# Reading the interface of a minibinder for an Mrr domain protein

The target is a type IV restriction endonuclease Mrr domain-containing protein from a Candidatus Bathyarchaeota archaeon, possibly just one domain of it: MEPEVHLIEKYFQEILHCFTMTNVRLKRGKEIDLLAINPMTGEKFHVEARVATSRGFALREKDTYTSQGRPHRRGLDYFAKEKFDHLTVVEKIRELFGSSDYRKVLIVWNTEDNFAHLPQLAKEKYNIEIWGIRHLLREFMKTRITTGSRDDILRTMELVSSILHEEKILKLDRL

The starting binder has 66 residues: MLASLRSSSRRRFRRFMKAMAGSGKLERMSPDALEVIRRFMRKEEAGEDPTAEEYRAVFQAFARLQ

The site centers on the target's strand residues Phe19, Thr20, Met21, Leu35 and Ile37. Its loop residues Pro39 and Met40 lie on one side, and a helix carrying Glu95, Leu96 and Phe97 on the other. The binder meets this largely nonpolar surface with its first and third helices. All structures and binding effects here are computed, not measured, and may be mistaken. Each step is compared with the working design, the best sequence up to that point.

## The edges of helix 1

The first step is A19I, at a binder alanine resting against target Met40. Computed binding is essentially unchanged, so alanine stays. Isoleucine touches the same methionine, suggesting room for more bulk but little use for it.

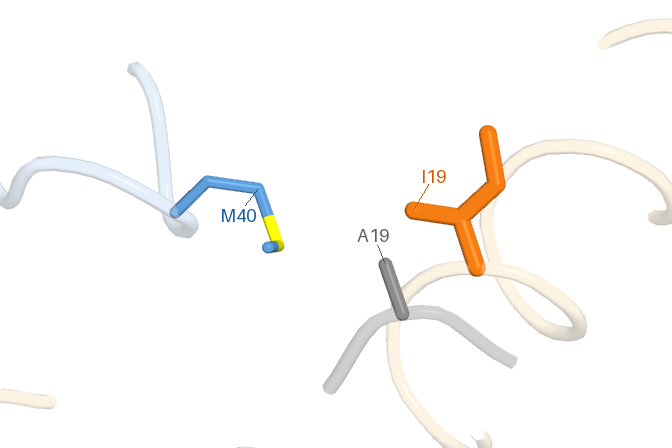
A19I beside target Met40, with the old side chain gray, the new one orange and target residues blue, as in all the close-ups. Only one of the repeated predictions is pictured each time, with dashes for its possible hydrogen bonds; a bond that most other predictions lack is treated as absent in the text.

S4N replaces a binder serine that hydrogen-bonds to the backbone of target Arg150. The variant scores about level and is not kept. Asparagine loses that bond and only grazes target Glu9, so the bond probably contributes little.

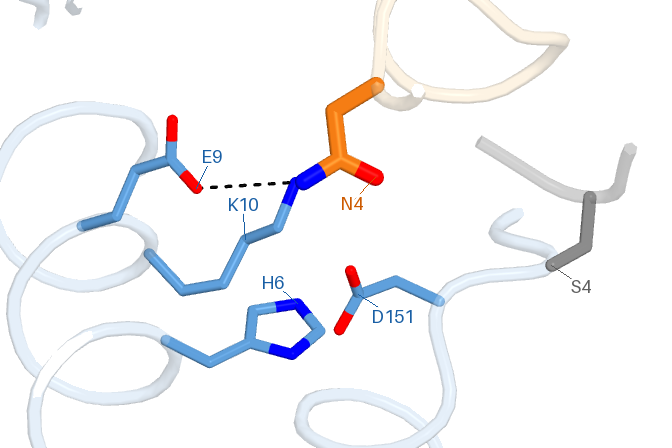
S4N near target His6, Glu9, Lys10 and Asp151, with the old binder laid onto the new pose.

## The central patch and its borders

Next comes L5M+F16D+F62Y. Binder Leu5 brushes target Lys10 and Asp151, Phe16 lies on target His17 and Phe19, and Phe62 on target Phe19 and Pro39. The combination is predicted to impair binding and is dropped. No reliable pose emerges. A charge and a hydroxyl beside target Phe19 could each be costly, but this step cannot separate them.

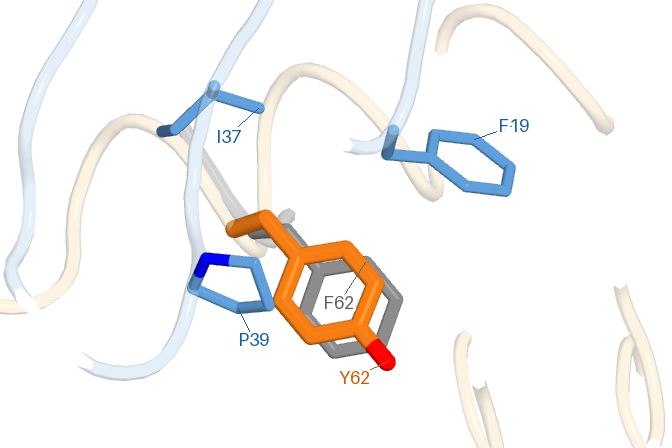
F62Y with target Phe19, Ile37 and Pro39.

L5R+R56Y+A63L changes the binder's lightly engaged Leu5, its Arg56 against target Met21 and Leu96, and its Ala63, which meets target Ile37 and Phe97 and makes a backbone hydrogen bond to target Lys44. Computed binding goes down sharply, and the complex cannot be modelled with confidence. Leucine may crowd the space alanine fits, though either other replacement could be responsible.

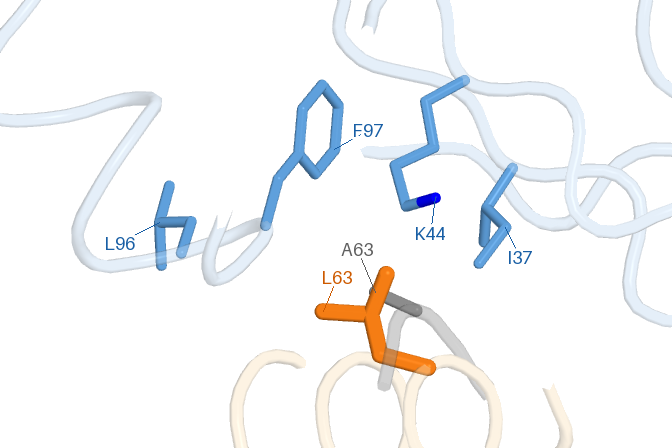
A63L among target Ile37, Lys44, Leu96 and Phe97.

F62Y now comes alone, at the binder ring lying on target Phe19 and Pro39. It is strongly disfavored by the calculation, again without a trustworthy pose. One added hydroxyl is enough, plausibly because it lacks room or is buried without a hydrogen-bond partner.

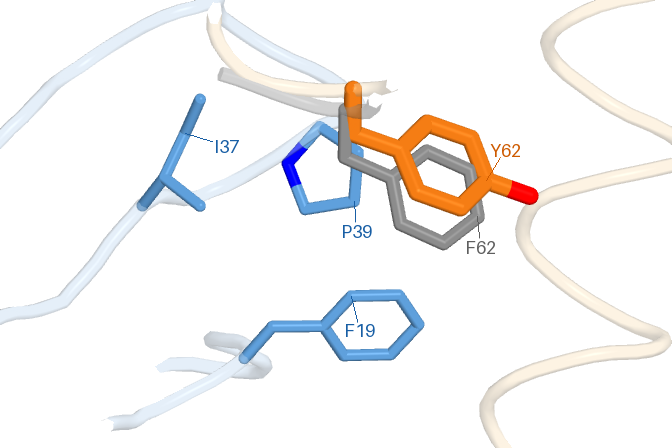
The single replacement F62Y beside target Phe19, Ile37 and Pro39.

L5D+Y55H+F59Y alters binder Leu5 and two aromatics. Tyr55 leans on target Phe19 and hydrogen-bonds to the backbone of target Thr20, while Phe59 nestles among target Phe19, Thr20, Met21, Leu35, Ile37 and Phe97. The variant scores far below the working design. Its placement is uncertain and no single cause is isolated, but a hydroxyl seems ill suited to so greasy a pocket.

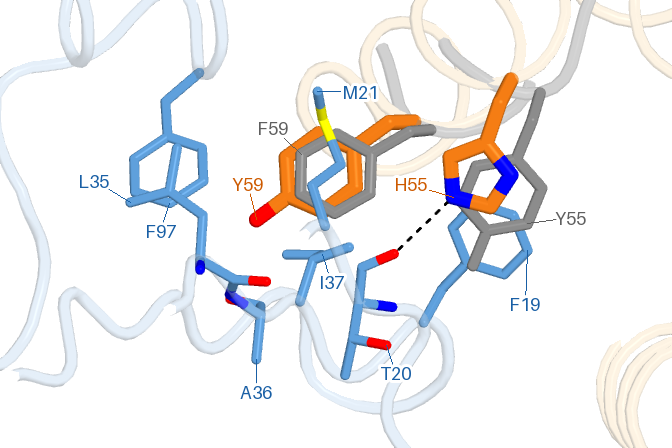
F59Y and Y55H with target Phe19, Thr20, Met21, Leu35, Ala36, Ile37 and Phe97.

With M20K, the binder exchanges a methionine that covers target Pro39 and Met40. Computed binding drops steeply, leaving no dependable pose. Lysine is similarly long and flexible, so the likely trouble is its charged tip, which gives up water with nothing on these nonpolar residues to compensate.

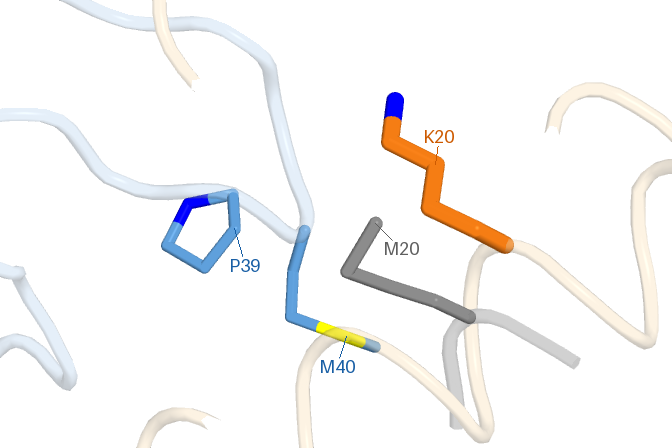
M20K against target Pro39 and Met40.

## Contacts near target Asp151 and Leu96

L5Q isolates the binder leucine that skims target Lys10 and Asp151. The calculation shows no real preference, and leucine remains. Glutamine settles against target Asp151, so this rim position apparently tolerates a polar side chain.

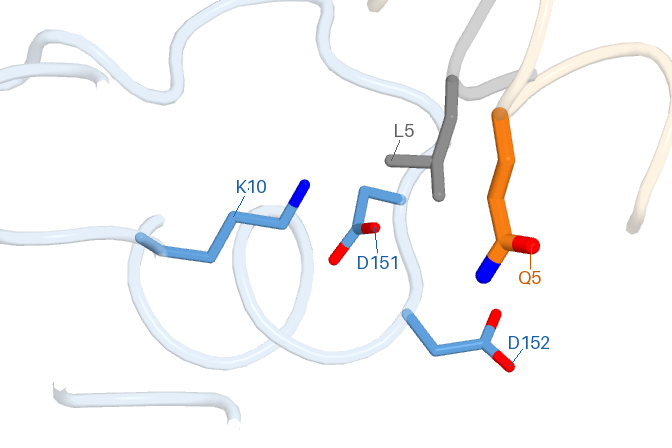
L5Q near target Lys10, Asp151 and Asp152.

Q60M replaces a binder glutamine that touches target Leu96 and hydrogen-bonds to the backbone of target Glu95. It is predicted to improve binding and enters the working design. Methionine gives up the bond but stays on Leu96. Binder Tyr55 now reaches target Met21, binder Val58 meets target Phe19, and binder Arg64 gains a hydrogen bond to the backbone of target Leu96. A nonpolar neighbor probably suits the leucine better and helps helix 3 settle.

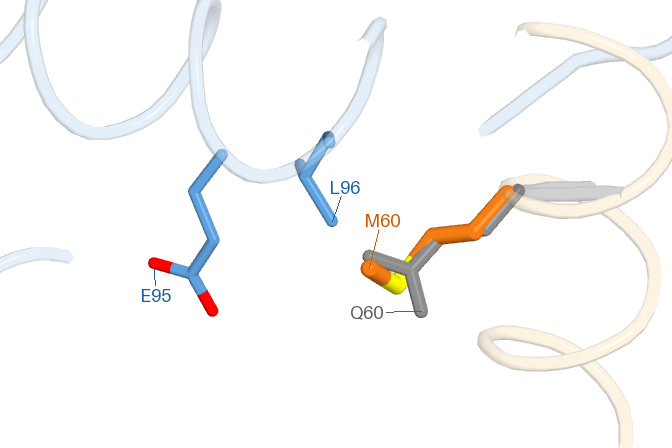
Q60M beside target Glu95 and Leu96.

## The aromatic face of helix 3

In R56S+F59H+F62I, the binder's Arg56 starts out against target Met21 and Leu96, now salt-bridged to target Glu95 and near the like charge of target Lys92. Binder Phe59 fills the central pocket, and Phe62 covers target Phe19, Ile37 and Pro39. The set scores far below the working design and yields no convincing pose. All three side chains shrink, so lost packing is a reasonable but shared explanation.

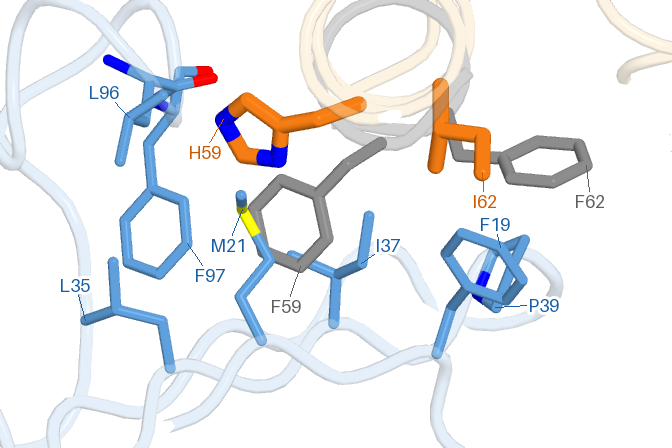
F59H and F62I laid onto the earlier design's pose, with target Phe19, Met21, Leu35, Ile37, Pro39, Leu96 and Phe97.

S8R+F59W+F62K changes the same two rings along with binder Ser8, which grazes target Lys10 and Ser149. The calculation heavily disfavors it and cannot place the binder reliably. Tryptophan may overfill the pocket, and lysine brings charge to a nonpolar surface, but neither is tested alone.

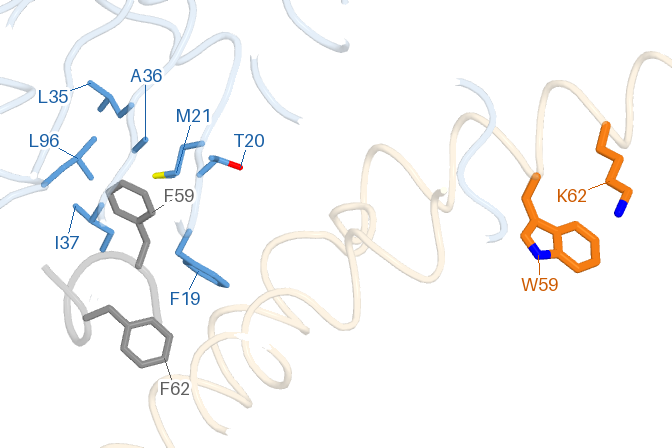
F59W and F62K laid onto the earlier design's pose, with target Phe19, Thr20, Met21, Leu35, Ala36, Ile37 and Leu96.

## Around target Phe19 and the binder's ends

F13M+V58A+L65F involves binder Phe13, by now only brushing target Phe19, Val58, which rests on that ring, and Leu65, in slight contact with target Pro39. Computed binding goes down, and the set is discarded. Met13 and Ala58 both lie against target Phe19, Phe65 still hardly reaches Pro39, and binder Arg64 loses its bond to target Leu96. These contacts do not identify the cause.

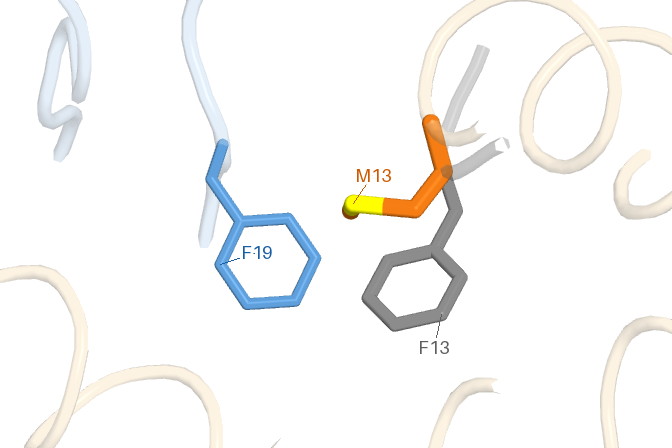
F13M beside target Phe19, from the three-replacement variant.

L2S changes a binder leucine with no stable contact with the target. Predicted binding holds steady, and the replacement is not adopted. Serine makes no lasting contact either.

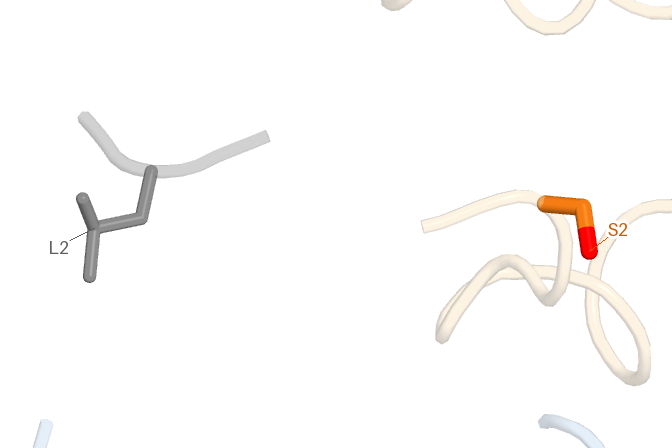
L2S with the old binder laid onto the new pose and no target residue close enough to draw.

F13M then appears alone, at the binder ring that just grazes target Phe19. Computed binding goes up greatly, and the replacement is carried forward. Methionine packs against Phe19, binder Phe59 extends to target Leu96, and binder Arg56 no longer sits close to target Lys92. A flexible chain can probably follow the target ring where a rigid one cannot. The earlier triple's loss thus seems to come from V58A, L65F or their interplay with Met13.

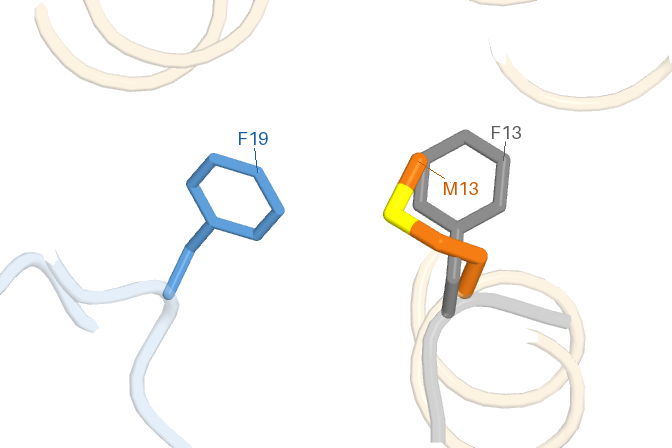
The single replacement F13M against target Phe19.

The next step is S8D+F16L+L65I. Binder Ser8 now brushes target Glu14, Phe16 spans target His17, Cys18, Phe19 and Pro39, and Leu65 rests on target Pro39. The variant scores above the working design and takes its place. Asp8 has no lasting contact, Leu16 keeps target Phe19 and Pro39, and Ile65 keeps Pro39. Binder Met20 gains contact with Pro39 and binder Phe40 with target Phe19, while a salt bridge between binder Arg12 and target Glu14 is among the contacts lost. The smaller leucine may let its neighbors close in, though the credit belongs to the set.

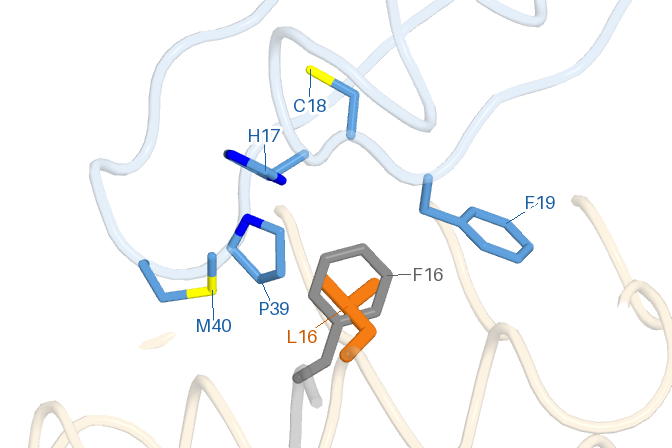
F16L with target His17, Cys18, Phe19, Pro39 and Met40.

M1F+R6S+S9T changes three binder residues, none in steady touch with the target. It is predicted to impair binding severely and is set aside. The new residues make no firm contacts either, yet the pose shifts. Binder Asp8 pairs with target Lys10 but nears the like charge of target Glu14, and binder Phe40 leaves target Phe19. The effect is presumably indirect.

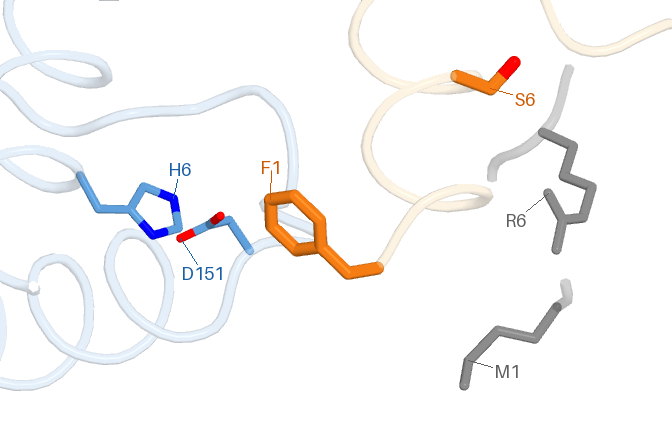
M1F and R6S near target His6 and Asp151, with the old binder laid onto the new pose.

R6S alone replaces just the binder arginine, which has no lasting target partner. Computed binding falls a long way, so arginine stays, and this replacement could account for the preceding loss. Ser6 also stays clear of the target, while binder Leu16 and Phe40 lose target Phe19 despite new hydrogen bonds elsewhere. Local contacts do not explain this; arginine might support the binder's own helix.

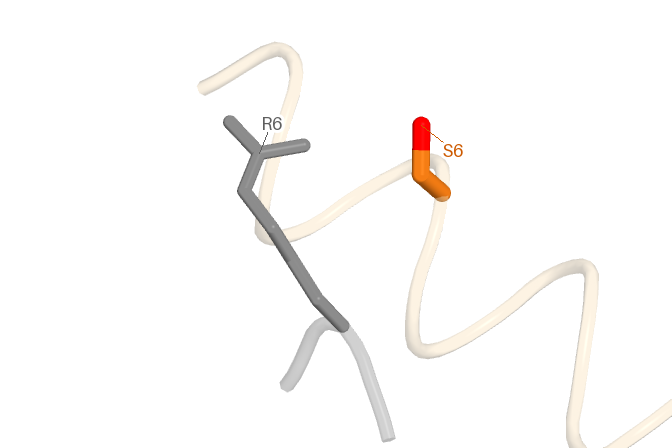
R6S with the old binder laid onto the new pose and no target residue close enough to draw.

## The interface as a whole

The best design carries S8D+F13M+F16L+Q60M+L65I and scores far above the start in predicted binding, with a confidently modelled interface: MLASLRSDSRRRMRRLMKAMAGSGKLERMSPDALEVIRRFMRKEEAGEDPTAEEYRAVFMAFARIQ

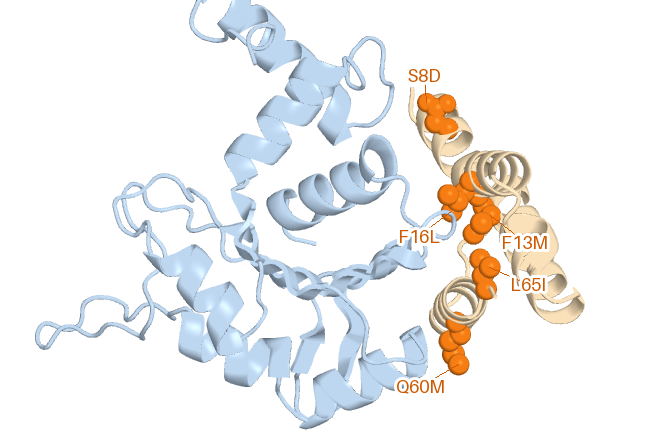
The final complex, with the target pale blue, the binder pale orange and side chains that differ from the start as orange spheres.

The predictions favor a close nonpolar fit around target Phe19, supplied by binder Met13, Leu16, Phe40, Tyr55, Val58, Phe59 and Phe62. Flexible methionine is preferred to phenylalanine at binder position 13, and to glutamine at 60, facing target Leu96. Binder Met20 and Ile65 give nonpolar cover to target Pro39, while Arg64 hydrogen-bonds to the target backbone at Glu95 and Leu96.

The calculations favor keeping phenylalanine at binder positions 59 and 62 and a small residue at 63, although 59 and 63 are changed only in combinations. They argue most directly against a hydroxyl on the ring at 62, lysine at 20, and serine in place of Arg6, even though that arginine makes no steady target contact. Binder positions 2, 4, 5 and 19 accept the single replacements tried, with no predicted gain.